# Learning from mutants: a minibinder for the molybdopterin synthase catalytic subunit

Target, molybdopterin synthase catalytic subunit: MAAPVTVRVQRDDFDIAAEVSALCRARTDIGAVVTFSGLCRDEAGALSALELEHYPGMAEAEIERICHEAVERFGLQAATAIHRFGRMEPGANIVLVATASPHRQAAFDGANFIMDFLKTSAPFWKKEHHADGSAGDWVSAKDADDAARDRWTRR

Starting binder, 63 residues: RDLSLMRFYVQIRMPDSGAAPLFDVNADLAARWAAFAIAENWTVSVYDEDGRPVLRYEAPRRR

Backbone model:
């Protein structure tokens, strides 16, 4: 059976526990689940909101491709990736990646592989809004973890 | 120089978007994103790591 891949790019929040439950639904052969939650982090009260934009359709297609690659490369039993866009306040969920595998290391490797892509190569860009009413410029995911991304793209 | 290790800059502008950020990507992503943008009829520019243009597709403005 093909391993299910769930990808959503959405404005609305999501429920981490519900998504992990869905990842494991109706099966008893999963030995490990790894979850990574990315949240909007305040910087000492300076941030009022983070605003994220994306290319509709393209972001989803790219994340689906990488999730399927992770499944193939690491033998995952399932993968879920949910990425938000729009305006988010400090503490809000931004991204969830969850992987299931018979084996602990494969689940970790799969989640790291997907997250490295999301942090370095996914077609999202962001703008910070500050408590003093100022706003930063739009920035892409440039340069954050180029070494990590290059590690996975060398085959 | 190995093309699989080369960096490219991709800029895509959707018709009703004010933002058109410049993305630093590898050759694979550049090709895939450019193809997607062309298929969606979005404007796309791709530059090599030295800033030289290597691809341009300009979507028609609003009809």
């Amino acid at each position: 059976m093909a391993a299910p891949v769930t990808v959503r790019v959405q404005r609305d929040d999501f429920d981490i526990a519900a998504e992990v439950s869905a990842l494991c639904r109706a099966r008893t052969d999963i030995g490990a689940v790894v979850t990574f939650s990315g949240l909007c982090r305040d910087e000492a009260g300076a941030l009022s909101a983070l605003e994220l934009e994306h290319y509709p359709g393209m972001a989803e297609a790219e994340i689906e491709r990488i999730c399927h690659e992770a499944v193939e490369r690491f033998g995952l039993q399932a993968a879920t990736a949910i990425h938000r866009f729009g305006r988010m306040e400090p503490g809000a969920n931004i991204v969830l990646v969850a992987t299931a595998s018979p084996h602990r290391q494969a689940a970790f490797d799969g989640a790291n592989f997907i997250m490295d892509f999301l942090k370095t190569s996914a077609p999202f860009w962001k703008k910070e809004h500050h408590a003093d009413g100022s706003a930063g410029d739009w920035v892409s995911a440039k340069d954050a973890d180029d070494a990590a991304r290059d590690r996975w793209t060398r085959r | 120089r190995d093309l699989s290790l080369m960096r490219f800059y991709v800029q895509i502008r959707m018709p009703d978007s004010g933002a058109a950020p410049l993305f630093d990507v590898n050759a694979d992503l550049a090709a895939r994103w450019a193809a997607f943008a062309i298929a969606e009829n979005w404007t796309v520019s791709v530059y090599d790591e030295d800033g030289r243009p290597v691809l341009r597709y300009e979507a028609p403005r609003r009809r």

Every structure here is modelled, and every effect on binding is a computational call based on how a prediction model scored the interface; nothing was measured.

## 1. I12L

I12 lies in the binder's first strand. What does the substitution I12L do to predicted binding?

Result: predicted binding is essentially unchanged, so the running best keeps I12. Both side chains rest against Y55 and M58 of the target, and in both cases the binder's backbone at this position hydrogen-bonds to Y55. Elsewhere, the binder's W33 loses its contact with target S121. Isoleucine and leucine are similar in size and equally greasy, which probably explains why the swap matters so little.

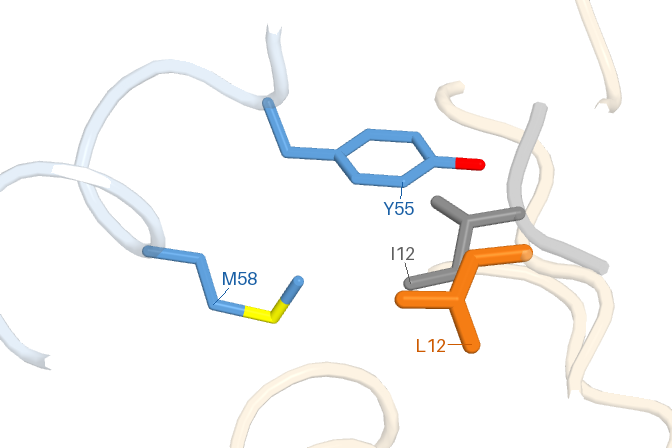
Close-up of I12L, with the old side chain in gray, the new one in orange and target residues Y55 and M58 in blue. Dashes in these pictures mark polar contacts in a single prediction; the text follows the consensus of the predictions, so the two can differ.

## 2. F36L

F36 sits on the binder's first helix. How does the mutant F36L compare with the running best?

Result: predicted binding is reduced, and F36 stays. The phenylalanine lies against G57 and M58 of the target, whereas the leucine keeps only M58. The modelled pose also shifts, so the lost contact may not be the whole story. A likely factor is that leucine is smaller than phenylalanine and has no aromatic ring to cover this patch.

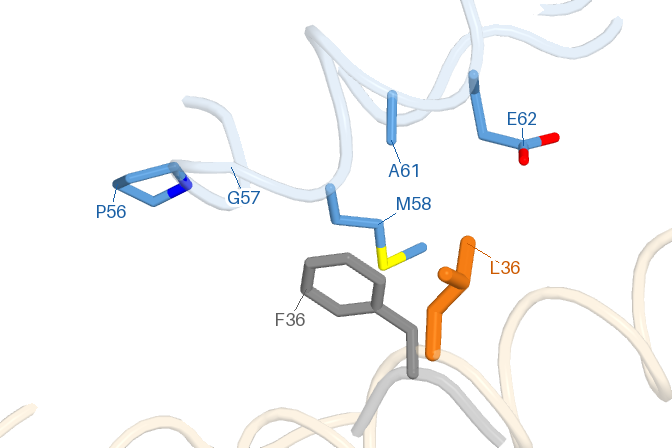
Close-up of F36L with target residues P56, G57, M58, A61 and E62.

## 3. L22N and D24S

Two substitutions in the binder's second strand are made together: L22N and D24S. Where does this leave predicted binding?

Result: it is essentially unchanged, and neither substitution is kept. L22 makes only slight contact with target S140, and N22 has no lasting contact at all. D24 sits near target D143, a pairing of like charges, while S24 touches nothing steadily. Removing that negative charge might be expected to help, yet no gain shows. Around the pair, the binder's A20 picks up Y55 and W125, while the backbone hydrogen bond from I12 to Y55 disappears.

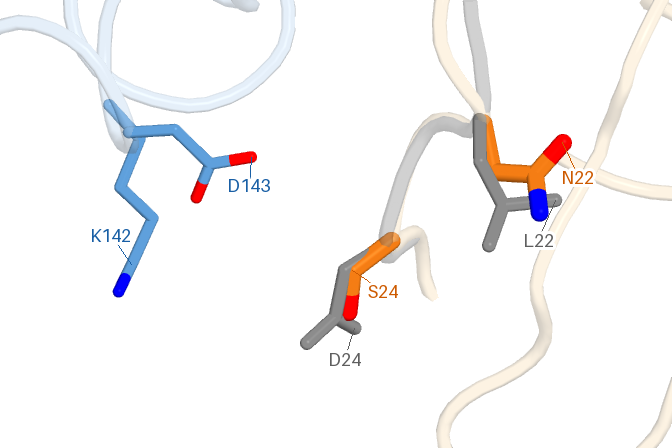
Close-up of L22N and D24S with target residues K142 and D143.

## 4. W33R and F36Y

The first helix now takes two substitutions at once, W33R and F36Y. Does predicted binding move?

Result: predicted binding is improved, and both substitutions join the running best. W33 lies against M58, E62, S121, A122 and P123 of the target. R33 keeps M58, E62 and P123, forms a salt bridge with E62, and hydrogen-bonds through its side chain to the backbone of S121. Y36 still covers G57 and M58, and its side chain adds a hydrogen bond to the backbone of M58. The binder's L29 also gains contact with E62, while its R32 gives up a salt bridge to that same residue. A positive arginine plausibly suits the negative E62 better than a neutral tryptophan does, but the pair arrived together, so the gain cannot be assigned to either one.

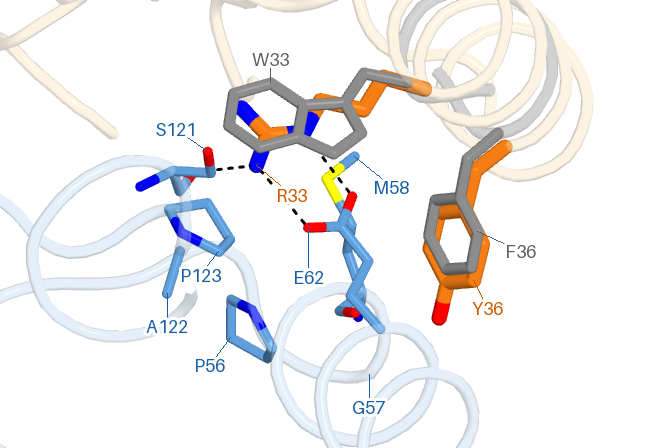
Close-up of W33R and F36Y with target residues P56, G57, M58, E62, S121, A122 and P123.

## 5. F23L and L29T

This mutant carries F23L in the second strand and L29T in the first helix. What happens to predicted binding?

Result: it is strongly reduced, and the running best keeps F23 and L29. F23 rests on Y55, P123 and W125 of the target; L23 holds P123, touches S140, and loses both aromatic partners. T29 has only a faint contact with E62, where L29 has a firmer one. The binder's A19 also lets go of W125, although D24 gains K142. The loss of an aromatic ring beside Y55 and W125 may weigh heavily here, but the effect of L29T is not separated from it.

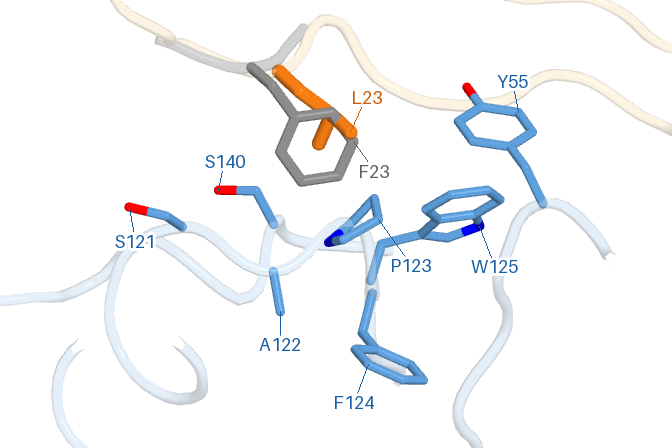
Close-up of F23L with target residues Y55, S121, A122, P123, F124, W125 and S140.

## 6. D24Q

Position 24 in the second strand is changed again, this time alone. Does D24Q alter predicted binding?

Result: predicted binding is essentially unchanged, and D24 remains. Aspartate and glutamine each make only a marginal contact with target K142. Glutamine gives up the negative charge that could attract the positive K142, but with so little contact on either side, the charge probably counts for little.

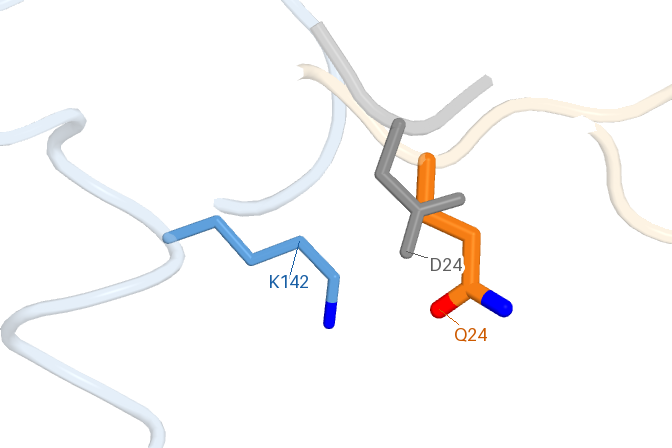
Close-up of D24Q with target residue K142.

## 7. F23V and Y36W

One substitution falls in the second strand, F23V, and one in the first helix, Y36W. How does the double mutant fare?

Result: predicted binding is strongly reduced, and neither change is carried forward. V23 has only weak contact with W125 and S140, where F23 lies against Y55, P123 and W125. At position 36, the tryptophan keeps G57 and M58 and reaches A61, but loses the side-chain hydrogen bond to the backbone of M58. Valine is much smaller than phenylalanine, which could explain the emptier surface at position 23. The test alone cannot say whether W36 helps or hurts.

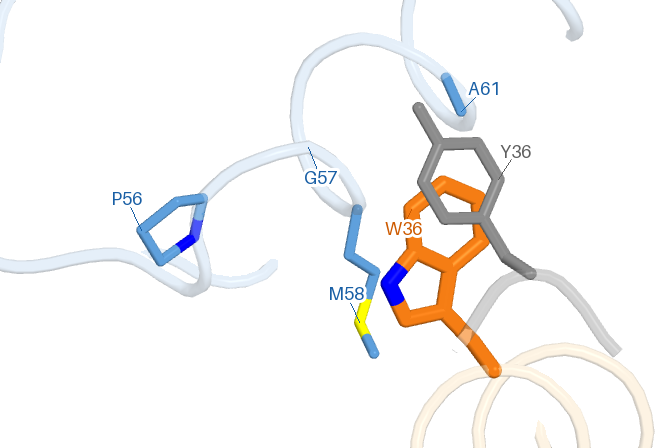
Close-up of Y36W with target residues P56, G57, M58 and A61.

## 8. G18E and Y36W

Y36W returns, now paired with G18E in a loop of the binder. What is the effect on predicted binding?

Result: predicted binding is improved, and both substitutions enter the running best. G18 has no lasting contact with the target, while E18 forms a salt bridge with K127 and a hydrogen bond to W138. W36 again covers G57, M58 and A61 without the tyrosine's hydrogen bond to M58. Nearby, the binder's M14 gains W125, S17 gains a hydrogen bond to E53, and D24 gains K142, while A19 loses W125. Opposite charges on E18 and K127 offer one plausible reason, but W36 changed at the same time and the credit stays shared.

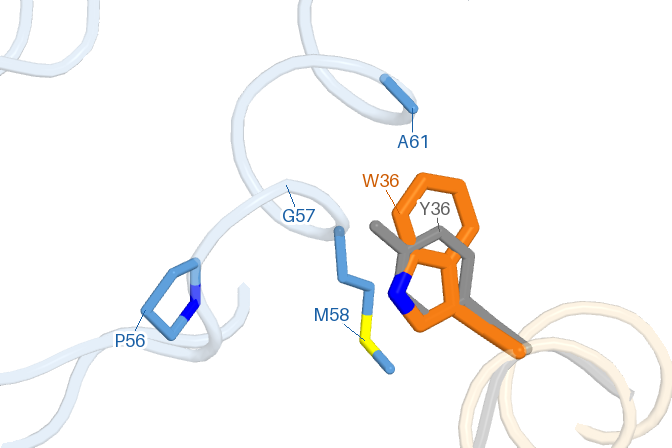
Close-up of Y36W, the old binder laid onto the new pose, with target residues P56, G57, M58 and A61.

## 9. L22M and F23S

Two neighbors in the second strand change together, L22M and F23S. Is the new mutant any different in predicted binding?

Result: predicted binding is reduced, and the running best keeps L22 and F23. The phenylalanine's contacts with Y55, P123, W125 and S140 all vanish, and S23 has no lasting contact with the target. M22 touches S140 slightly, much as L22 does, but no longer K142. The pose shifts as well: A20 moves onto Y55 and W125, while M14 loses W125. Serine is small and polar, so it is probably a poor stand-in for a large greasy ring, though L22M is not tested apart.

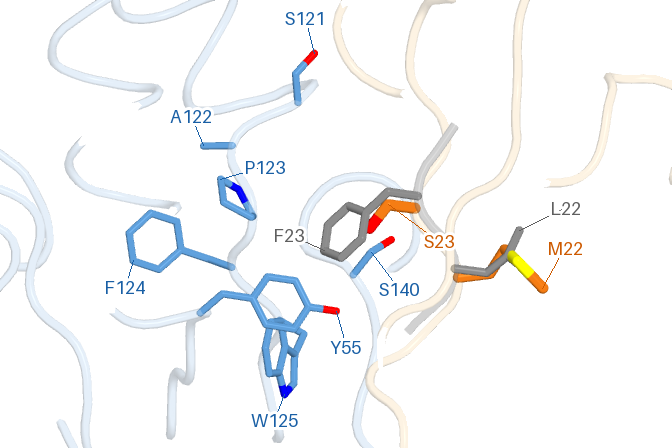
Close-up of L22M and F23S with target residues Y55, S121, A122, P123, F124, W125 and S140.

## 10. A31L

A31 sits on the first helix. What does A31L, made alone, do to predicted binding?

Result: predicted binding is essentially unchanged, and A31 is retained. Neither the alanine nor the leucine has a lasting contact with the target, which fits the flat outcome: the extra greasy bulk finds no partner there. The hydrogen bond between the binder's S17 and target E53 is lost, without a visible penalty.

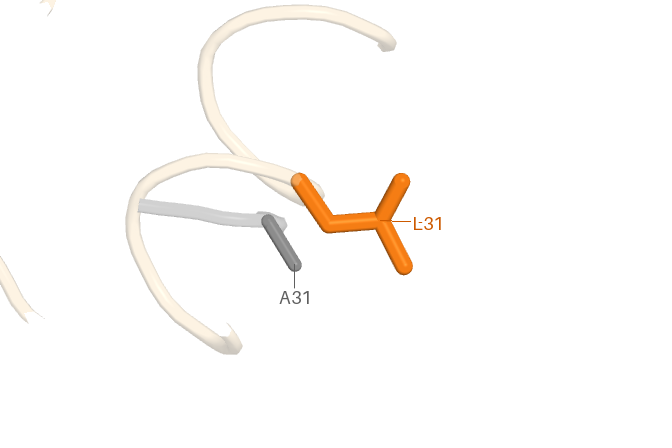
Close-up of A31L, with no target residue near enough to be drawn.

## 11. P21K and R32M

This mutant combines P21K in a loop with R32M on the first helix. Where does predicted binding go?

Result: it is strongly reduced, and P21 and R32 stay in place. In the running best, P21 lies against target W125, while R32 lies against R65 despite their like charges. For the mutant, the model settles on no trustworthy placement, so new contacts cannot be read. Trading a greasy proline for a charged lysine beside W125 may be costly, but R32M could equally be responsible.

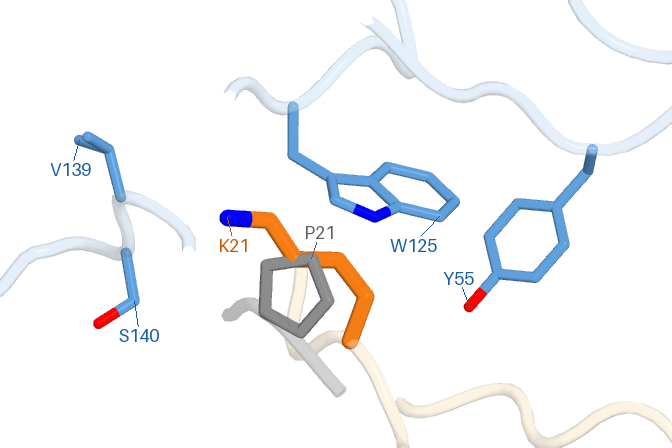
Close-up of P21K with target residues Y55, W125, V139 and S140.

## 12. P21Y and D24S

Position 21 changes again, as P21Y, alongside D24S in the second strand. How does predicted binding respond?

Result: predicted binding is strongly reduced, and neither substitution is kept. Y21 looks well connected: it stays against W125, gains a hydrogen bond to it, and its backbone hydrogen-bonds to Y55. S24 loses the contact that D24 has with K142. Elsewhere, M14 drops W125, S17 drops E53, and A19 drops W138. Tyrosine is bulkier than proline and may disturb this loop, but the contacts do not settle the matter.

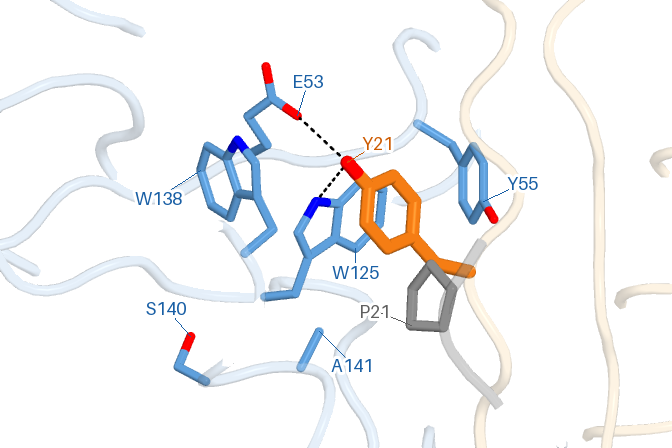
Close-up of P21Y with target residues E53, Y55, W125, W138, S140 and A141.

## 13. A20G

A20 lies in the same loop, and here it changes alone. What does A20G do?

Result: predicted binding is improved, and G20 becomes part of the running best. The contacts do not explain why. G20 only grazes Y55 and W125, which A20 does not hold steadily, while M14 loses W125, S17 loses E53 and A19 loses W138. Glycine is smaller and more flexible than alanine, which may let the loop settle more comfortably.

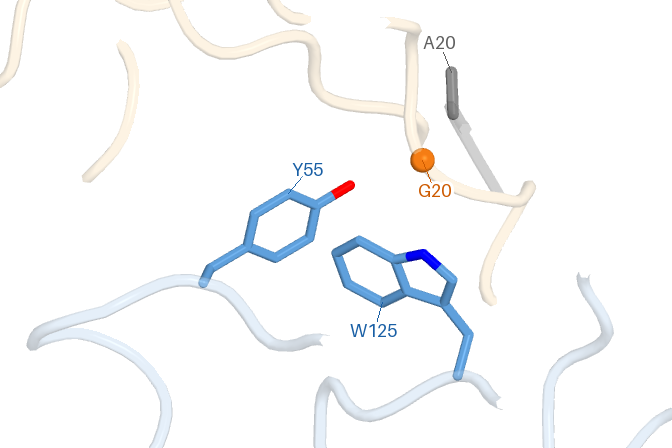
Close-up of A20G with target residues Y55 and W125.

## 14. S17R and A19P

Two more loop substitutions arrive together, S17R and A19P. Does predicted binding change?

Result: predicted binding is essentially unchanged, and S17 and A19 remain. R17 forms a salt bridge with target E53, where S17 has no lasting contact. Position 19 has none with either residue. The opposite charges pair as expected, yet the new bridge brings no visible gain; a cost from A19P could be masking one.

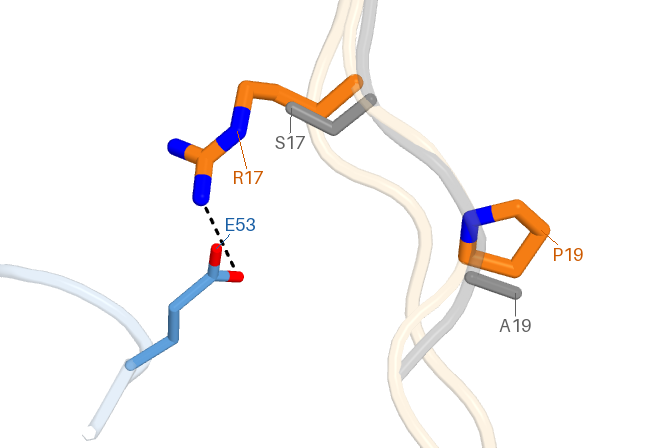
Close-up of S17R and A19P with target residue E53.

## 15. F23Q and L29T

F23Q in the second strand is paired with L29T in the first helix. What becomes of predicted binding?

Result: it is strongly reduced, and F23 and L29 are kept. F23 covers Y55, P123, F124, W125 and S140. Q23 replaces all of that with a single side-chain hydrogen bond to the backbone of F124. T29 again has only a faint contact with E62. One polar bond probably does not repay the lost greasy surface, though L29T may contribute.

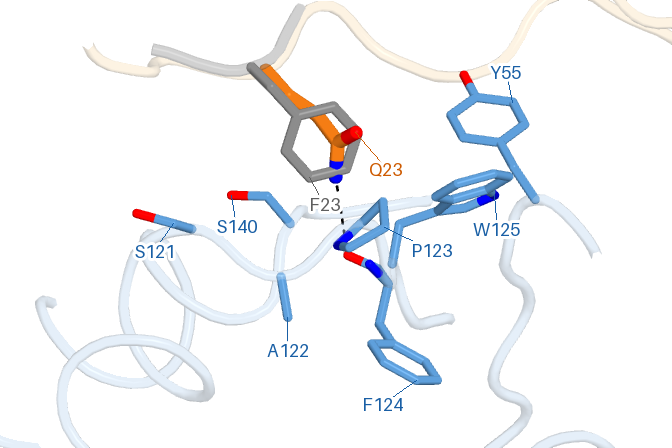
Close-up of F23Q with target residues Y55, S121, A122, P123, F124, W125 and S140.

## 16. R33V

R33 on the first helix is replaced on its own. How does R33V affect predicted binding?

Result: predicted binding is strongly reduced, and R33 stays. The arginine touches M58, E62 and P123, bridges to E62, and hydrogen-bonds to the backbone of S121. With valine, the model offers no reliable pose, so no replacement contacts can be named. Valine carries no charge to answer E62, a likely part of the loss.

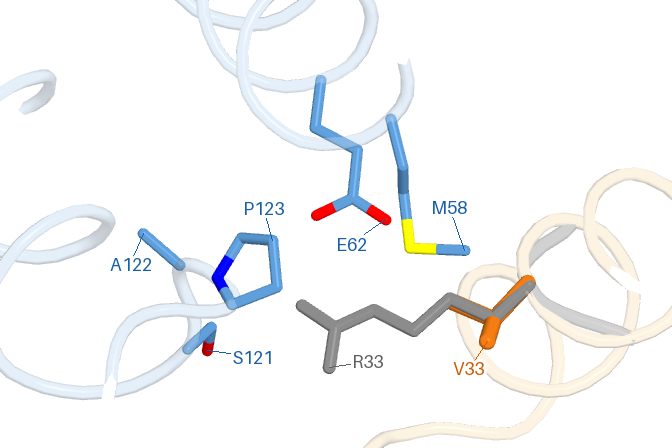
Close-up of R33V, the mutant laid onto the earlier design's pose, with target residues M58, E62, S121, A122 and P123.

## The final design

The best design is the start plus G18E, A20G, W33R and F36W, the last reached through tyrosine. Its predicted binding is far improved over the start.

Final binder: RDLSLMRFYVQIRMPDSEAGPLFDVNADLAARRAAWAIAENWTVSVYDEDGRPVLRYEAPRRR

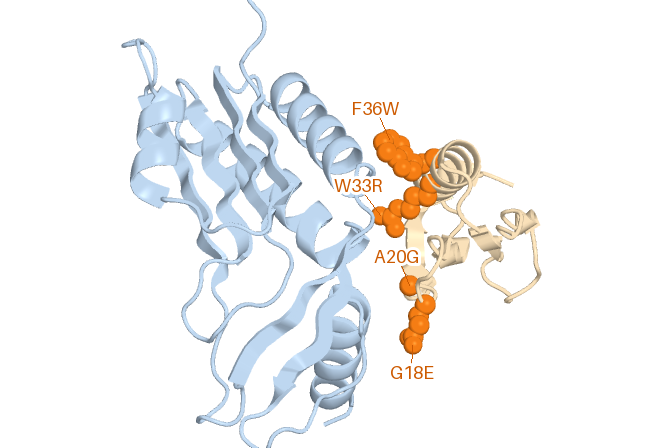
The whole final complex, target in pale blue and binder in pale orange, with side chains that differ from the start shown as orange spheres.

## What this target wants from a binder

The predictions favor a large aromatic side chain at binder position 23, against Y55, P123, F124, W125 and S140. Leucine, valine, serine and glutamine all fare worse there, though each came with a second substitution.

Position 33 favors arginine, which answers E62 and reaches the backbone of S121; the valine mutant supports this on its own. Position 36 favors an aromatic ring over G57 and M58. Leucine alone is worse, while tyrosine and tryptophan both appear in improved mutants, always with a partner change.

In the loop, proline at 21 is the safer choice beside W125, since lysine and tyrosine both fail in pairs, and glycine at 20 is favored for reasons the contacts leave open. E18 arrived in an improved pair, but its salt bridge is not among the final design's main contacts.

Position 12 accepts isoleucine or leucine, with its backbone bonded to Y55. Positions 24 and 31 tolerate the single changes tried. M14 and W42 also touch Y55 in the final design, but were never varied.

What to avoid, on these predictions, is shrinking or polarizing the greasy contacts around Y55 and W125, or removing the positive charge facing E62. Nor should a new salt bridge be assumed to help: the one from R17 to E53 came with no predicted gain.